An aspartate sits on a loop of ferredoxin 1 from Pseudomonas putida, just after a proline and a valine, placing a negative charge beside a small nonpolar patch. This iron–sulfur electron carrier is our target.

Its sequence is: TFVVTDNCIKCKYTDCVEVCPVDCFYEGPNFLVIHPDECIDCALCEPECPAQAIFSEDEVPSGMENFIELNAELAEIWPNITERKDALPDAEEWDGKPGKIADLER

The helical, 63-residue minibinder starts as: SKKAKEAYDYVLKIMKKFYRALKKIVYKHVKSEKRRDKIMKEIREIFRELFEIVMKIIKILYN

Predicted structure:
């Protein structure tokens, strides 16, 4: 599976959603997650993320392993997103800032 | 190549529309959530194989 990690938080660019052939993305107020059981491992979303926040489960950066379980958890409670949307208003301001999990909105 | 990327993007959009159409058909005709989940899982496995086939075809056409 692929995993959405920290830099997506407060950015939510959604470019990845457009290229997913099976619509396995789920959206919260300021973050996106991938449903690990629905993902078909095509890797299409990874290069499309402007925030470079999406990784193969095996390549998740050190210190971000908690996002693996977080994606699985939130994909079960958040609504499915199938169409690209505008990024959050302050995405460019927050893009690249570390430790944004504290800002995660459920 | 640029032509290969354009062909790839076009086919991907068609695959996405096809997946959505199949999901609508499944949900229209199958009312059990358990059966829906099982069928959609099988469809996603088929789409994984289809994606690999499409990648090979595009590579042949534009290699």
């Amino acid at each position: 599976t692929f995993v959405v990690t920290d830099n997506c938080i407060k950015c939510k660019y959604t470019d990845c959603v457009e290229v997913c052939p099976v619509d396995c993305f789920y959206e919260g107020p300021n973050f996106l997650v991938i449903h690990p059981d629905e993902c078909i491992d095509c890797a299409l979303c990874e290069p499309e993320c402007p925030a470079q926040a999406i990784f193969s489960e095996d390549e998740v950066p050190s210190g971000m392993e908690n996002f693996i379980e977080l994606n699985a958890e939130l994909a079960e409670i958040w609504p499915n997103i199938t169409e690209r949307k505008d990024a959050l208003p302050d995405a460019e301001e927050w893009d690249g800032k570390p430790g944004k999990i504290a800002d995660l909105e459920r | 190549s640029k032509k290969a990327k354009e062909a790839y993007d076009y086919v991907l959009k068609i695959m996405k529309k096809f997946y959505r159409a199949l999901k609508k058909i499944v949900y229209k005709h199958v009312k059990s959530e358990k059966r829906r989940d099982k069928i959609m899982k099988e469809i996603r496995e088929i789409f994984r194989e289809l994606f690999e086939i499409v990648m090979k075809i595009i590579k042949i056409l534009y290699n």

Every structure here is computed, and each outcome is inferred from how a prediction rates the interface, with nothing measured.

On the starting binder's first helix, Lys16 and Arg20 form salt bridges with that aspartate, Asp23, while Tyr8, Leu12 and Tyr19 meet nonpolar target residues. The second helix adds Arg44, Arg48 and Phe51. Each candidate alters the best design so far, the incumbent.

The first candidate is Leu12→Val + His29→Asn. Leu12 rests against the target's Val19, Pro21 and Leu44, while His29 has no lasting contact. The predicted call is enhanced binding, and both substitutions are kept. Val12 gives up Pro21, and the binder's Phe47 and Arg48 reach the target's Val22 and Cys39 backbone, respectively. A smaller side chain may let the helices settle differently, though neither substitution is tested alone.

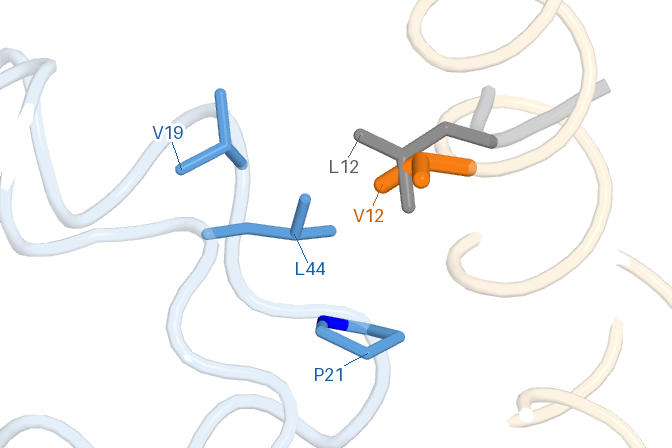
Leu12→Val, with the old side chain in gray, the new one in orange and the target's Val19, Pro21 and Leu44 in blue. Dashes in these pictures mark polar contacts in a single prediction; only those that persist from model to model count as bonds in the text.

Tyr8→Arg + Lys13→Arg also alters the first helix. Tyr8 now has no steady partner, and Lys13 only grazes the target's Glu18. The pair is expected to make a tighter binder, which becomes the incumbent. Arg8 lies against the target's Leu44, while Arg13 holds no contact. The added packing may help, but the credit cannot be divided.

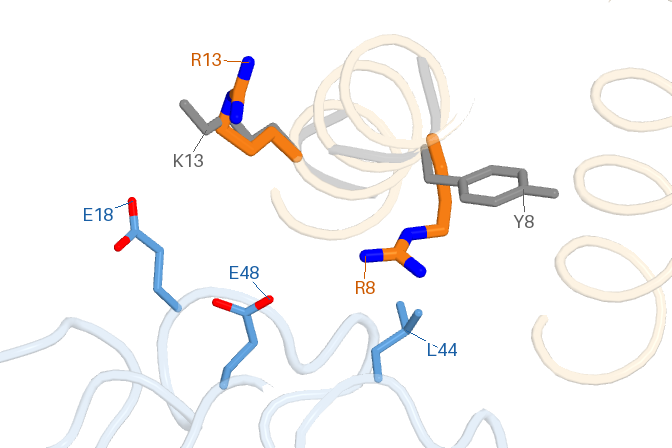
Tyr8→Arg + Lys13→Arg with the target's Glu18, Leu44 and Glu48.

In Val12→Leu + Lys28→Glu, the outgoing valine touches the target's Leu44 and the lysine is off the interface. This is predicted to impair binding, so the incumbent stays. Leu12 reaches both Val19 and Leu44, but amid other shifts the binder's Met15 and Phe47 lose the target's Pro21 and Val22. That fits the idea that bulk at position 12 disturbs packing elsewhere.

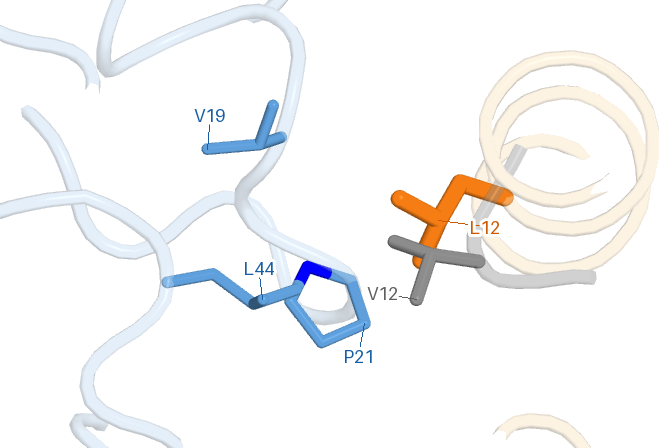
Val12→Leu with the target's Val19, Pro21 and Leu44.

Next is Lys16→Tyr + Arg44→Lys + Phe51→Ile. Besides pairing with Asp23, Lys16 hydrogen-bonds to the target backbone at Val17, Cys20 and Thr82. Arg44 touches the target's Val22 and Glu38, and Phe51 its Cys42 and Leu44. Predicted binding falls sharply, and the candidate is dropped. It cannot be placed reliably on the target, so its contacts are unknown. Losing the lysine's polar network is one plausible cause.

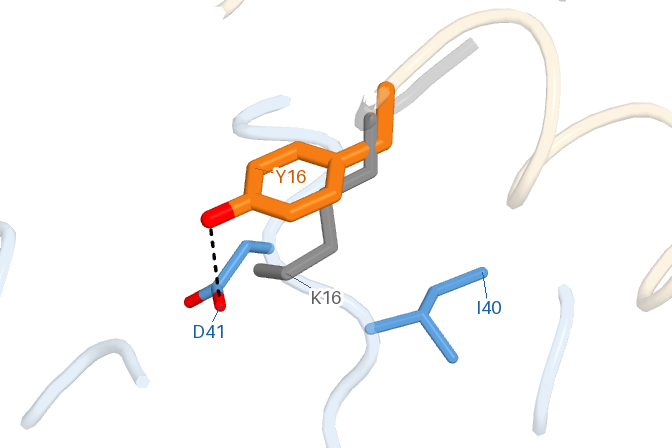
Lys16→Tyr, with the old binder overlaid on the new pose, beside the target's Ile40 and Asp41.

Arg48→Tyr replaces a second-helix residue that leans on the target's Ile40, bonds to its backbone and pairs with Asp41. It is expected to make the binder looser and is not kept. Tyr48 retains only the Ile40 packing, and the binder's Arg20 loses its bridge to Asp23. The missing polar contacts may account for the decline.

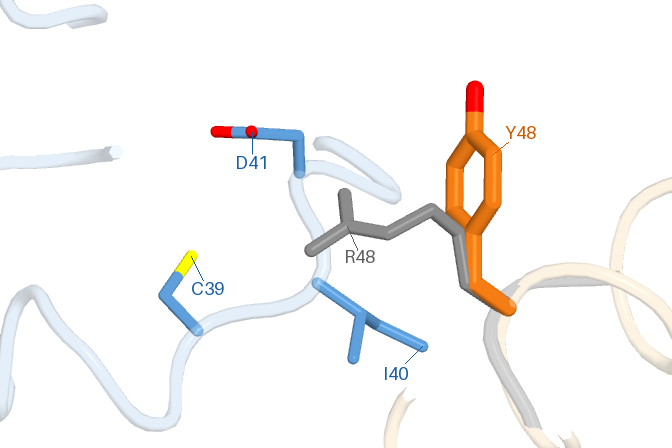
Arg48→Tyr with the target's Cys39, Ile40 and Asp41.

Glu33→Lys + Glu42→Arg + Phe51→Met changes two second-helix glutamates outside the interface and the ring that meets the target's Cys42 and Leu44. It is predicted to improve binding slightly, and all three carry forward. Met51 settles on the target's Pro21, and the binder's Arg8 gains a salt bridge to Glu48. Flexible methionine may fit better, or added positive charge may suit this acidic target.

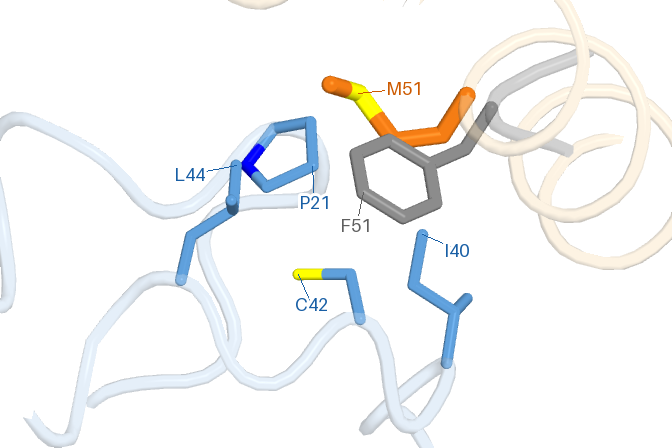
Phe51→Met with the target's Pro21, Ile40, Cys42 and Leu44.

Lys16→Asn + Arg48→Trp replaces the lysine at the target's Asp23 and an arginine that now touches only Ile40. The prediction is essentially unchanged binding, so the incumbent stands. Asn16 hydrogen-bonds to Asp23 and the backbone of Cys20 and Pro21, suggesting that a neutral donor can serve here. Trp48 covers Ile40 and bonds to its backbone, which tyrosine did not, although the two substitutions could be offsetting each other.

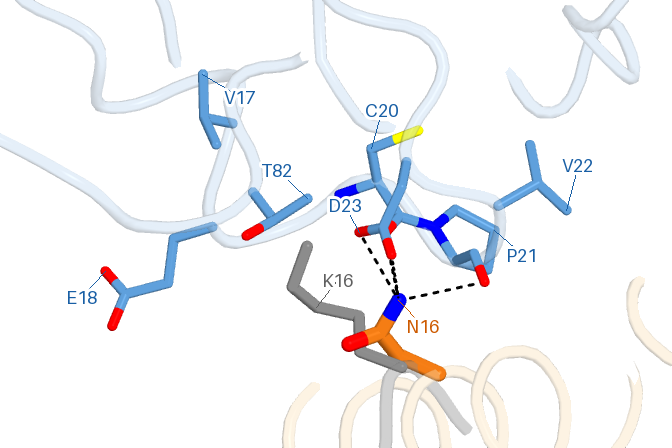
Lys16→Asn with the target's Val17, Glu18, Cys20, Pro21, Val22, Asp23 and Thr82.

Arg8→Glu + Lys16→Arg reverses a charge that contacts the target's Leu44 and Glu48, and enlarges the side chain facing Asp23. The binder is expected to be neither tighter nor looser, and neither change is kept. Glu8 loses the salt bridge but still touches Leu44. Arg16 preserves the lysine's network and adds a bond to the target's Glu18 backbone. Either the Glu48 bridge matters little or the arginine compensates.

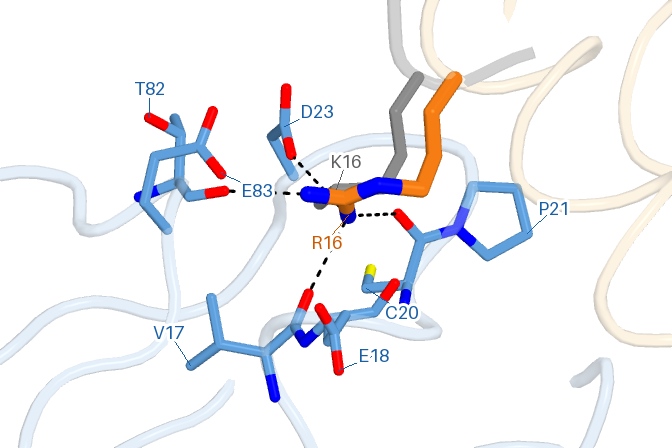
Lys16→Arg with the target's Val17, Glu18, Cys20, Pro21, Asp23, Thr82 and Glu83.

In Asp9→Asn + Lys56→Arg + Tyr62→Leu, Asp9 brushes the target's Val19 and the other two have no stable contact. The trio is predicted to impair binding and is set aside. The new residues are just as uninvolved, while the binder's Lys16 and Met55 lose their packing with the target's Glu18 and Leu44. Contacts at the substituted positions do not explain this result.

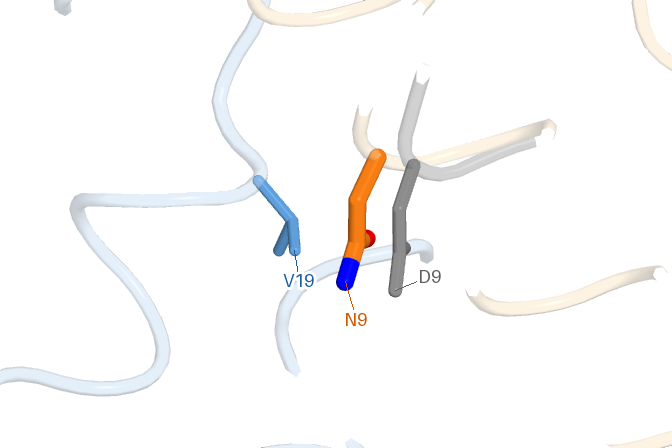
Asp9→Asn with the target's Val19.

Lys16→Arg + Arg44→Asn alters Asp23's partner again and shortens the residue lying across the target's Val22 and Glu38. The predicted call is reduced binding, leaving the incumbent in place. Arg16 bonds as before. Asn44 keeps Val22 and bonds to the Glu38 backbone, but no longer packs against that residue. Since Arg16 was tolerated earlier, suspicion falls on the shorter side chain at 44.

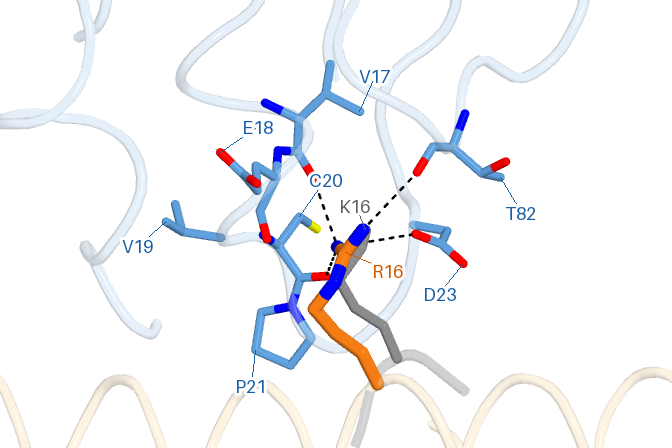
Lys16→Arg with the target's Val17, Glu18, Val19, Cys20, Pro21, Asp23 and Thr82.

Lys5→Arg + Met51→Tyr involves a first-helix lysine paired with the target's Glu48 and the methionine on Pro21. It is expected to give a looser binder and is discarded. Arg5 keeps the bridge, while Tyr51 leaves Pro21 for the target's Cys42 and Leu44, where phenylalanine sat. Both rings thus appear in less favored designs, though always alongside other changes.

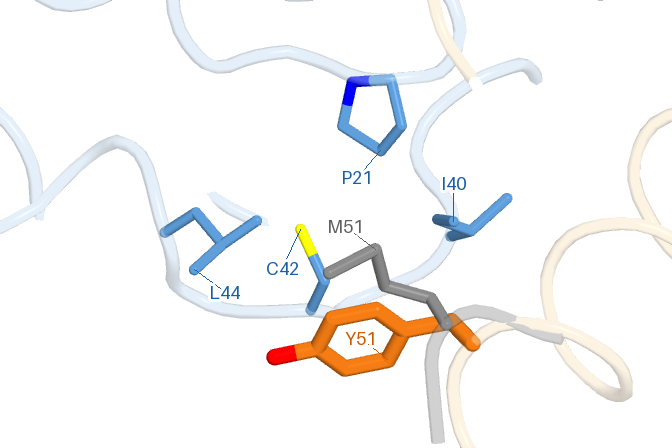
Met51→Tyr with the target's Pro21, Ile40, Cys42 and Leu44.

Arg8→Glu + Lys28→Glu reverses two charges, one touching the target's Leu44 and Glu48 and one without a partner. It makes essentially no difference to predicted binding, and the incumbent remains. Glu8 holds Leu44 without the salt bridge, and the binder's Met51 slips off Pro21. The bridge again looks dispensable, and simple overall charge seems a weak guide. Tolerance of Glu28 also points to Leu12 as the earlier liability.

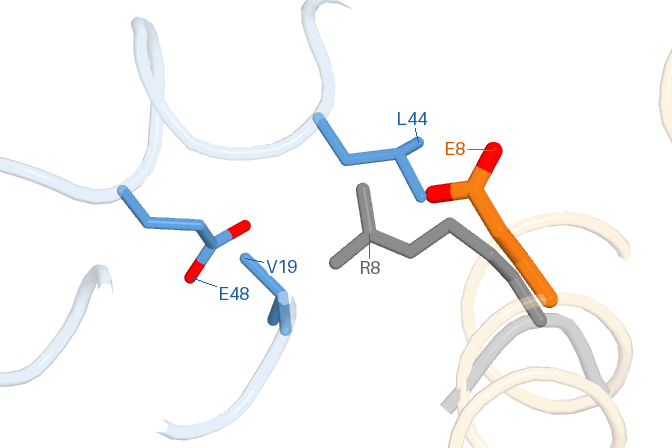
Arg8→Glu with the target's Val19, Leu44 and Glu48.

Val12→Met + Lys16→Ile + Phe47→Tyr changes residues that meet the target at Val19, around Asp23 and at Val22, respectively. Computed binding is greatly reduced, and the candidate is rejected. No dependable pose emerges. Isoleucine's side chain cannot donate hydrogen bonds, a likely problem, though bulk at 12 or the hydroxyl at 47 could contribute.

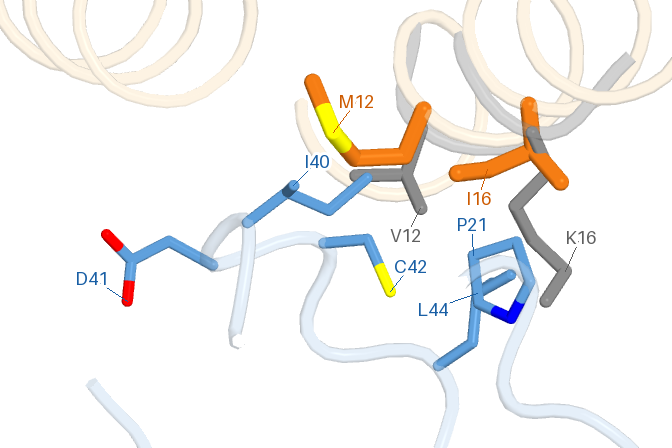
Val12→Met + Lys16→Ile, with the old binder overlaid on the new pose, beside the target's Pro21, Ile40, Asp41, Cys42 and Leu44.

Lys16→Leu + Arg20→Val replaces both partners of the target's Asp23, with Arg20 also bridging to Glu83. This is expected to make a far looser binder, so neither substitution survives. Its placement is too uncertain to read contacts from. Nonpolar side chains presumably leave the target's carboxylates and backbone oxygens without partners.

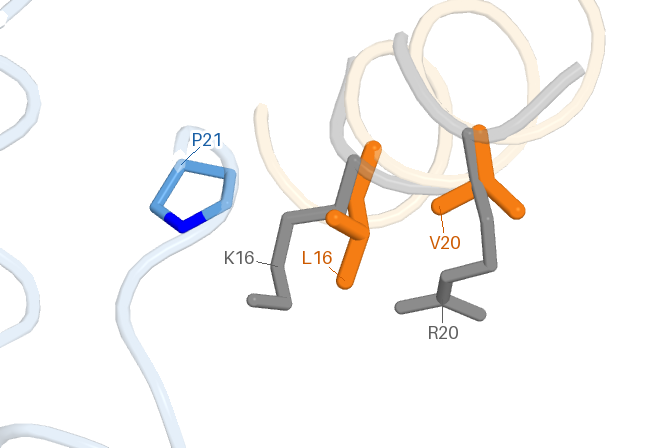
Lys16→Leu + Arg20→Val, with the old binder overlaid on the new pose, beside the target's Pro21.

Phe47→Ile exchanges a second-helix ring that rests on the target's Val22. It is predicted to improve binding and joins the incumbent. Ile47 still touches Val22, while the binder's Met15 loses Pro21. The gain belongs to this lone substitution, yet no new contact explains it. A compact, branched side chain may simply fit the valine better.

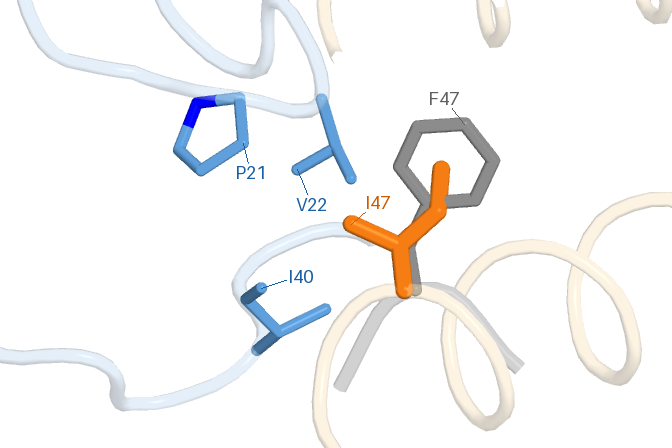
Phe47→Ile with the target's Pro21, Val22 and Ile40.

That candidate is the best overall, carrying Tyr8→Arg + Leu12→Val + Lys13→Arg + His29→Asn + Glu33→Lys + Glu42→Arg + Phe47→Ile + Phe51→Met. It is predicted to bind far better than the start, with moderate confidence in the modelled interface.

Its sequence is: SKKAKEARDYVVRIMKKFYRALKKIVYKNVKSKKRRDKIMKRIREIIRELMEIVMKIIKILYN

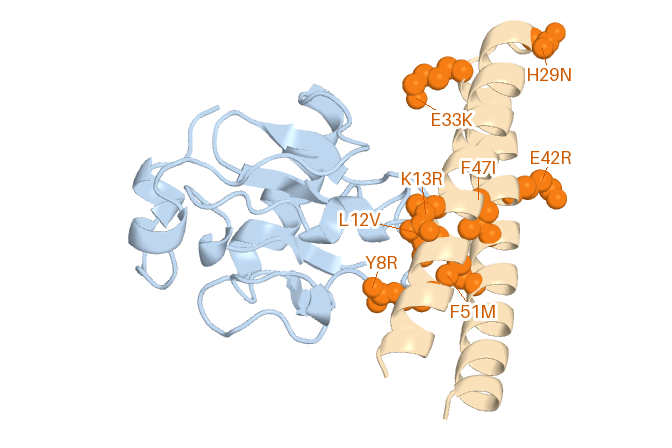
The final complex, with the target in pale blue, the binder in pale orange and side chains that differ from the start as orange spheres.

The predictions favor a binder that offers hydrogen-bond donors to the target's Asp23 and the nearby backbone. Lysine at binder position 16 does this, arginine and asparagine appear tolerable, and Arg20 adds bridges to Asp23 and Glu83. Tyrosine, isoleucine and leucine at 16 are best avoided, since each accompanies a large predicted loss, though none is tested alone.

Around that polar center, the favored packing is modest in size: the binder's Val12 on the target's Val19, Ile47 joining Tyr19 on Val22, Met51 on Pro21 and Met55 on Leu44. Position 8 seems to need contact with Leu44 more than a particular charge. Arginine suits 44 and 48, where it lies along the target's Glu38 and Ile40, and tryptophan may also serve at 48. The predictions discourage tyrosine at 48 and, more tentatively, a larger residue at 12, a short one at 44 and an aromatic ring at 51.